# A minibinder for bacterial nicotinamide-nucleotide adenylyltransferase

The target, nicotinamide-nucleotide adenylyltransferase: MAKPTCVFIGRFQPFHNGHLMVLKGMVKLCDKVKVVIGSSDKSNSKDNPFDIRERKEMIQRALQDENIIPLHDVELLELADDPSDDAWADKCAAKISPCDACWSGDSSVLSLMKTRGIEGREIKEVPGISATEIRKRMSQAGNWQEMVPKAVAQYLFEIEGEQRVAKM

The starting binder: QSIRIEVIDKFLDLFAAAAGFDYEEYRRFLERNFPDMDEDTIERVAKAFEDGDFDELLDIMVEYLDELDQ

Backbone model:
């Protein structure tokens, strides 16, 4: 039986070790992995400090440092917000199809994909690792570096990420 | 394809839980979620996880999935 095409949907604000763990599993267990970066049109805000270019850079550097790309078939896709859930779901489904299943930490996303015939599964949080907690610690110049891949920590310092998040 | 997705989902849950399990908790998770996994494979997976050898862990999981495809 052929290995599936798997989809991982998230905001990645920032990309962290929990996200990397999921992708490490997916690239071994799936034939192709599509990573959808949601809220791609959002940046420079408390909940979405990093723009789409910066988030793609975090993911790309982490995957390269782990020798995941180009060895494995990983496609990075962007999806902007939409005030219409139906319009968002149509665009998302079109962008990720064909696929066999999608994973997300957002139950609303999974419900919308199910209405388009796409099987959705919830990603459980890794204890002690969340993007919200990382952003909080970054705003306070706290201890966040160990919660993200080394390449992401390096990139976040390059773009003055702590100062960026503290000003939000 | 549904069976393979279900197994992948269970493995991804295992990765998310990894930080909190000791060897015996990991064994019980495997026994509960993979009832057809033989004892030798359970021990290999649990040992790889205890040692933090995620490459070995993933290799065993791929082998297990390939056996399900038989």

Every structure and outcome described here was computed rather than measured.

## Facing the target's M21–L29 helix

We began with F15E+L58R, and predicted affinity fell sharply. The binder's F15 had rested against the target's M21 and G25, and its L58 against the target's K28. The variant could not be placed reliably, but a charge on a nonpolar patch and an arginine beside a lysine were both plausible liabilities.

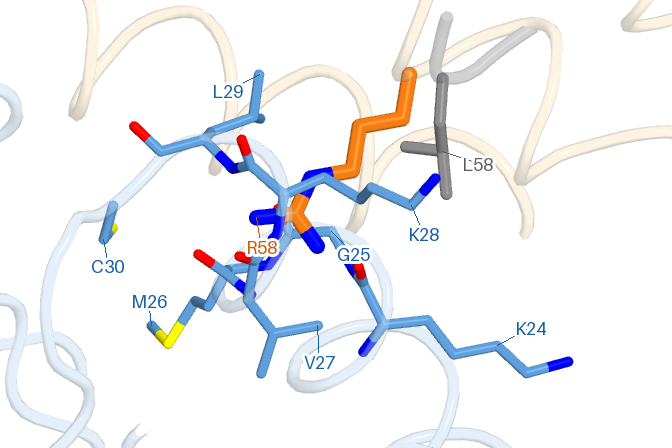
L58R near the target's K24, K28 and L29, overlaid on the earlier pose, with the old side chain gray, the new one orange and target residues blue. Here and below, any dashes link polar atoms that lie close in one sampled model; a bond that most other predictions lack is treated as absent in the text.

With R4H+I8A, computed binding also went far down, leaving no trustworthy structure. The binder's R4 had touched the target's P4, close to the like charge of K3, while I8 had reached the target's P4, L29 and W103. Alanine probably left that hydrophobic space underfilled, though histidine may have contributed.

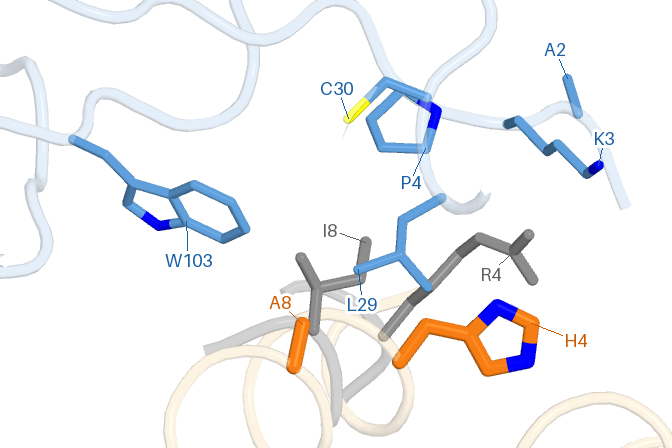
R4H+I8A beside the target's K3, P4, L29 and W103.

I8T+F15Y underperformed in silico, and its placement was uncertain. Each mutation brought a hydroxyl to a nonpolar contact, one by the target's L29 and W103, the other by its M21 and G25. Burying either without a partner could have been costly.

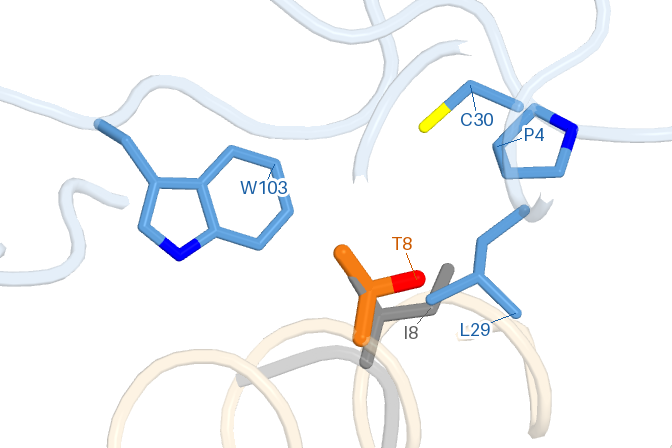
I8T with the target's P4, L29 and W103.

A19F left predicted affinity about level and was not kept. Alanine in this binder loop had no consistent partner, whereas phenylalanine reached the target's M21 and V126. The added contact did not translate into a gain.

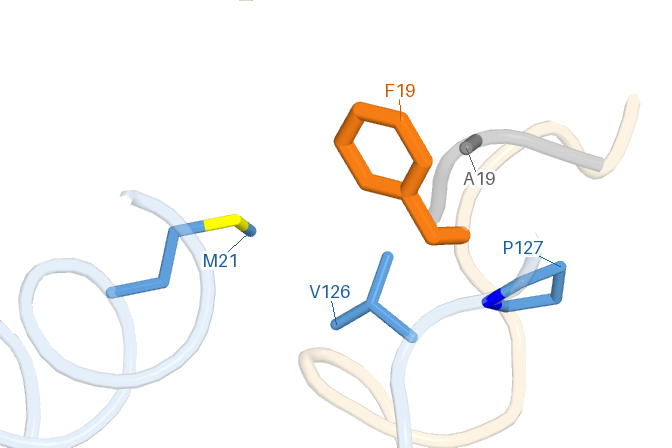
A19F with the target's M21, V126 and P127.

Next, I8L+F15L+A17D+A19F outperformed the starting binder in silico and became the running best. Leucine at position 8 kept the target's L29 and W103, trading P4 for G25 and M26. L15 held on to the target's M21, the previously unengaged position 17 formed a salt bridge with its K124, and F19 met its V126 and P127.

The binder's fourth helix also gained contacts with the target's M21 and G25, while its far end let go of L29 and M1. A closer fit along the target helix and the new charge pair may both have helped, but no single mutation could be credited.

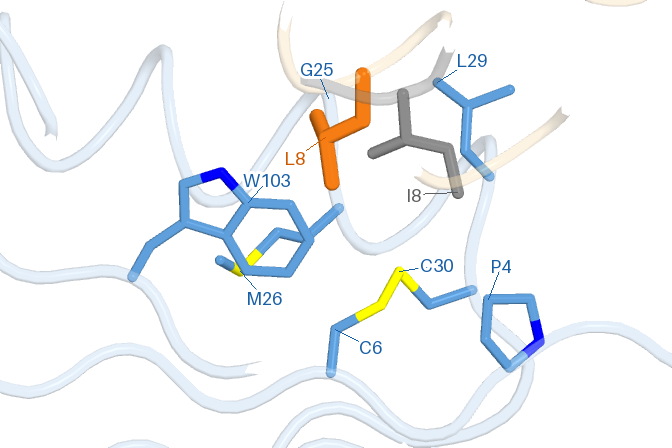
I8L among the target's G25, M26, L29 and W103.

## Around the target's W103

R4E+L8D+F19M+F54L was expected to hurt binding badly, and gave no dependable model. Aspartate put a charge where leucine had nestled against the target's M26, L29 and W103, making it the leading suspect. The binder also lost the rings that had met the target's V126, P127 and M21, which could have outweighed any benefit from glutamate near its K3.

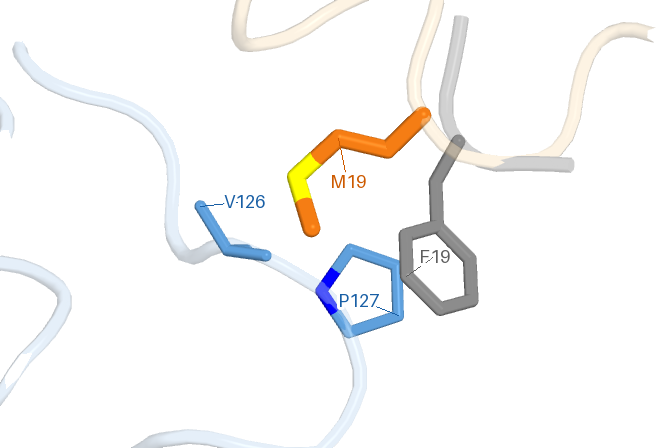
F19M near the target's V126 and P127, overlaid on the earlier pose.

Computed binding dropped steeply for I5T+D9Y+A16W+V62M, with no clear arrangement of the two chains. The binder's I5 had sat against the target's P4, D100, A101 and W103, and threonine offered less nonpolar surface. Tyrosine could not keep D9's salt bridge to the target's R121. Larger side chains at 16 and 62 might also have crowded the target's K124 and K28.

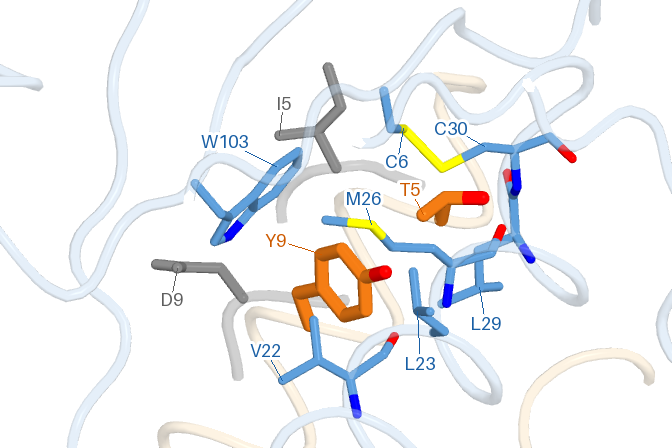
I5T+D9Y near the target's M26, L29 and W103, overlaid on the earlier pose.

Q1E+L8F+D9E+A16R likewise underperformed by a wide margin in silico, and its docking was unresolved. The binder's Q1 had only grazed the target's M1, but the other positions were more engaged. Phenylalanine may have been too bulky for leucine's space, glutamate lengthened a side chain that had hydrogen-bonded to the target's W103, and arginine brought positive charge toward its K124.

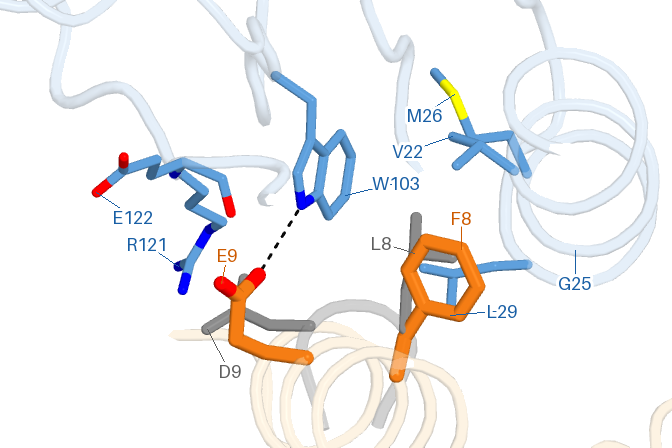
L8F+D9E with the target's M26, L29, W103 and R121.

L12I raised predicted affinity and was carried forward. Isoleucine kept leucine's contacts with the target's V22 and W103 and added I123, while the binder's L15 also reached V22. Since the two residues are isomers, the gain probably came from shape, with branching nearer the backbone suiting this hydrophobic patch.

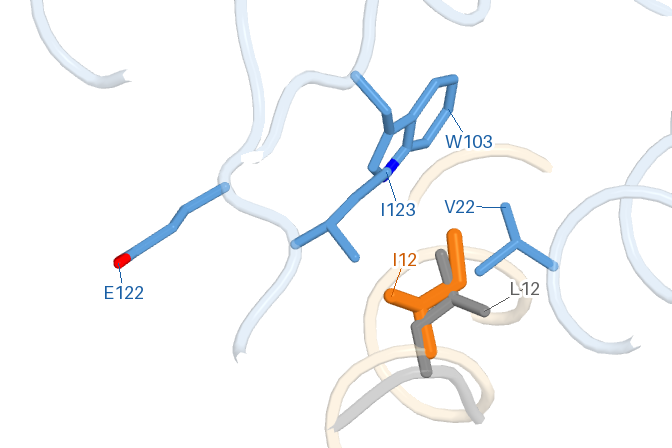
L12I with the target's V22, W103 and I123.

For I12Q+F19V, computed binding went down. Glutamine still touched the target's V22 and W103, even hydrogen-bonding to the latter, but lost I123. Valine at 19 met the target's P127 in place of V126, and the binder's L15 slipped off V22. Neither the hydrogen bond nor a new salt bridge from the binder's D13 to the target's K124 seemed to repay the lost hydrophobic contact.

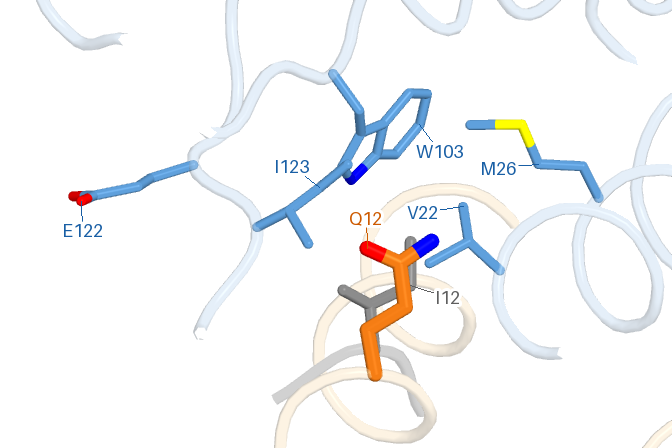
I12Q with the target's V22, W103 and I123.

S2N+D9Q outperformed the running best in silico and replaced it. Serine had lacked a regular partner, while asparagine lay against the target's M1 and P4. Glutamine at 9 gave up the salt bridge to the target's R121, kept the hydrogen bond to W103 and added one to the backbone of E122. The binder's F19 also picked up the target's M21, although L15 and L58 each lost a contact. An amide can both donate and accept hydrogen bonds, which may have suited position 9, but the two mutations were not tested separately.

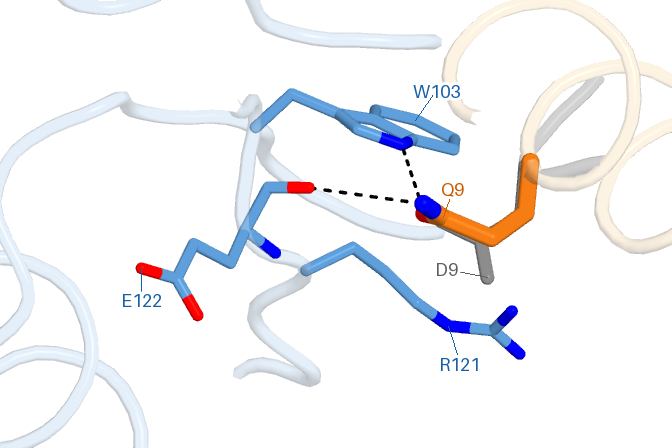
D9Q with the target's W103, R121 and E122.

## The target's N-terminus and the edges of the site

Predicted affinity fell with N2F. The phenylalanine abandoned the target's M1 and P4 and merely brushed R121. A like-charge approach between the binder's E6 and the target's E119 disappeared too, but that apparently did not compensate for a large ring left with little to lean on.

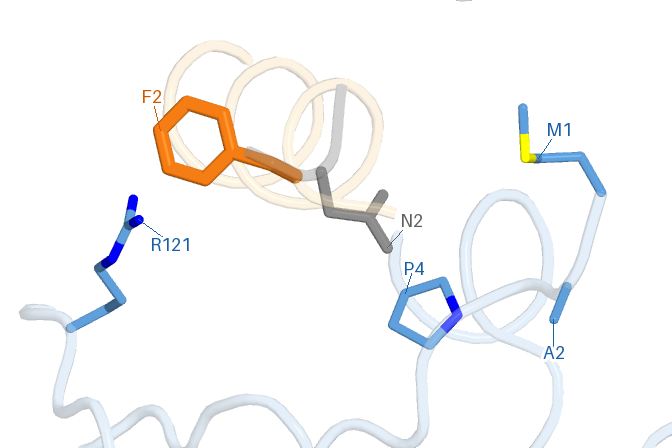
N2F with the target's M1, P4 and R121.

R4Q+L15K was also expected to hurt. Glutamine removed the like-charge pairing with the target's K3, along with the contact itself, while keeping P4 and L29. Lysine at 15 left the target's M21 for V126, and the binder's F19 lost M21 as well. The binder's D55 gained a salt bridge to the target's K24 but came near its acidic E66. Uncovering the methionine was a plausible cause of the decline.

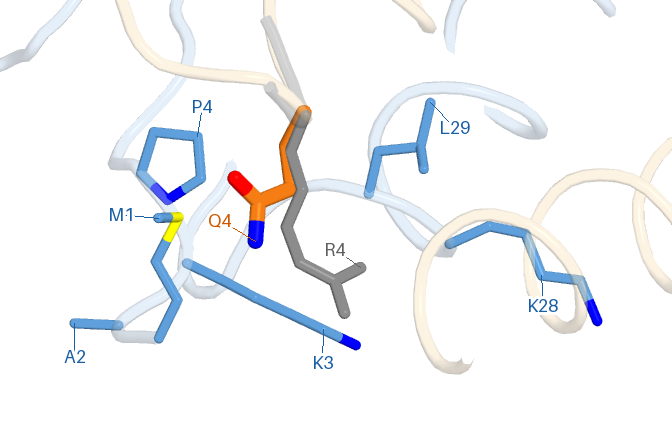
R4Q with the target's K3, P4 and L29.

With A16G+F54Y, computed binding hardly moved, and the running best stood. Alanine had rested on the target's K124, whereas glycine only skimmed the loop from K124 to P127. Tyrosine at 54 retained the target's M21 but not K24. Both positions appeared tolerant of these small changes, unless their effects cancelled.

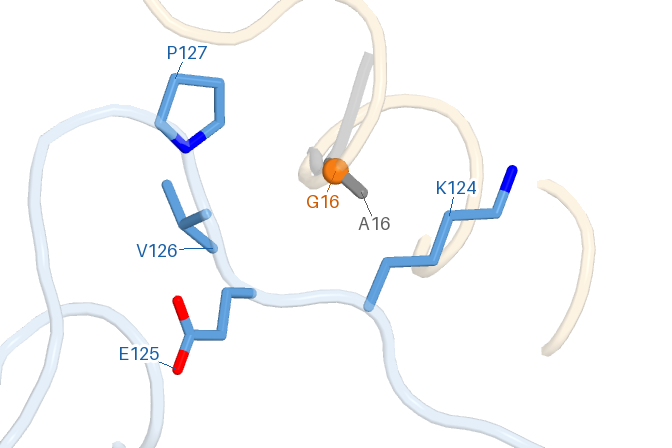
A16G beside the target's K124, E125, V126 and P127.

F11K sent predicted affinity far down, and no credible complex emerged. The binder's phenylalanine had lain over the target's G25, where the absence of a side chain leaves room for a flat ring. Lysine probably lost that fit while bringing positive charge near the target's K28.

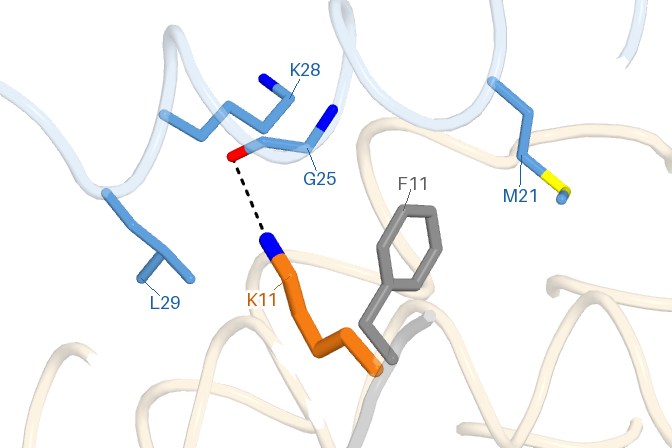
F11K with the target's M21, G25, K28 and L29.

Q1Y+I5L+D13F+A16L underperformed heavily in silico, without a reliable binding geometry. The binder's Q1 and D13 had made only glancing contact with the target's M1 and K124, so rings there had no obvious pocket. Leucine changed the shape that I5 had presented to the target's P4 and W103, and added bulk at 16 beside its K124. The individual effects could not be separated.

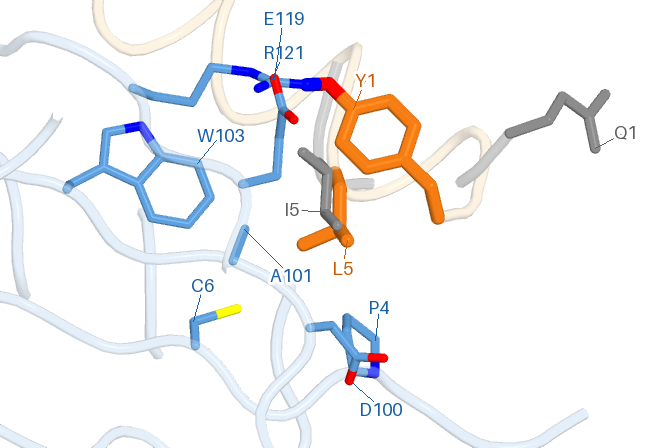
Q1Y+I5L with the target's P4, D100, A101 and W103.

## Between the target's P4 and L29

Computed binding went down drastically with L8Q, and the binder's position became uncertain. Leucine had filled the space bounded by the target's G25, M26, L29 and W103. Glutamine is similar in size but polar, so this lone mutation suggested a need for hydrophobic character. The earlier alanine and phenylalanine variants hinted that size mattered too.

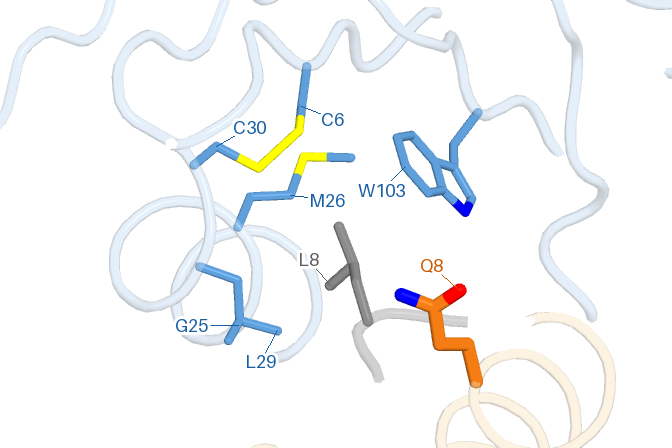
L8Q among the target's G25, M26, L29 and W103, overlaid on the earlier pose.

Predicted affinity rose with R4Y, giving a new running best. Tyrosine kept arginine's contacts with the target's K3, P4 and L29, added M1 and A2, and removed the like charge beside K3. This came despite the binder's I5 losing the target's A101 and its E6 losing a salt bridge to R121, along with the repulsive approach to E119. The ring's broad coverage and neutrality probably both helped. Histidine, glutamate and glutamine here had come only with other mutations, so they offered no clean comparison.

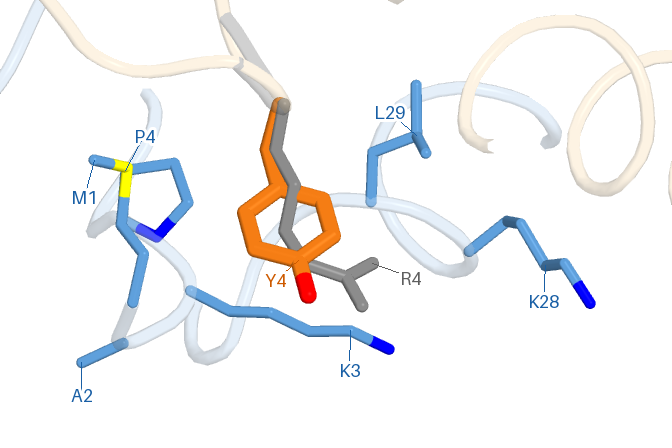
R4Y with the target's M1, A2, K3, P4 and L29.

I5S+L8V+F19L+D55S was expected to hurt binding severely, and yielded no convincing structure. The binder's D55 had scarcely reached the target's K28. The other mutations all shrank hydrophobic side chains, with positions 5 and 8 withdrawing bulk from the target's W103 and position 19 from its M21 and V126. That combined loss was the likeliest explanation.

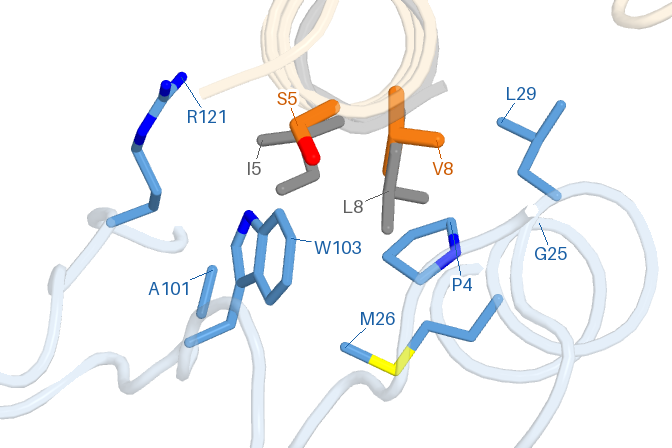
I5S+L8V near the target's P4, L29 and W103, overlaid on the earlier pose.

## What the target wants

The overall best design carried S2N+R4Y+I8L+D9Q+L12I+F15L+A17D+A19F. It far outperformed the starting binder in silico, and its interface was predicted with confidence.

The final binder: QNIYIEVLQKFIDLLADAFGFDYEEYRRFLERNFPDMDEDTIERVAKAFEDGDFDELLDIMVEYLDELDQ

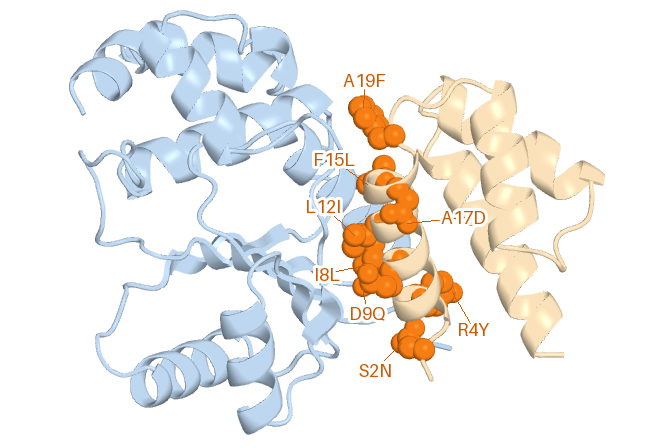
The whole final complex, with the target pale blue, the binder pale orange and side chains that differ from the start as orange spheres.

The predictions favored a hydrophobic face on the binder's first helix: I5 against the target's P4 and W103, L8 between its M26, L29 and W103, F11 over its G25, and I12 against its V22, W103 and I123. Single mutations gave the clearest evidence at 8, 11 and 12. The binder's L15, F19 and F54 covered the target's M21, with less certain individual contributions.

Around that core, the models favored tyrosine at 4 along the target's N-terminus and asparagine over phenylalanine at 2. The best design also used Q9 to hydrogen-bond to the target's W103 and E122 backbone, and D17 and D59 to pair with its K124 and K28, though none of these was tested alone.

The predictions argued against polar or charged replacements in the hydrophobic face, especially at 8 and 11. More tentatively, they discouraged smaller side chains at 5 and 8, bulky ones at 16, and positive charge beside the target's lysines.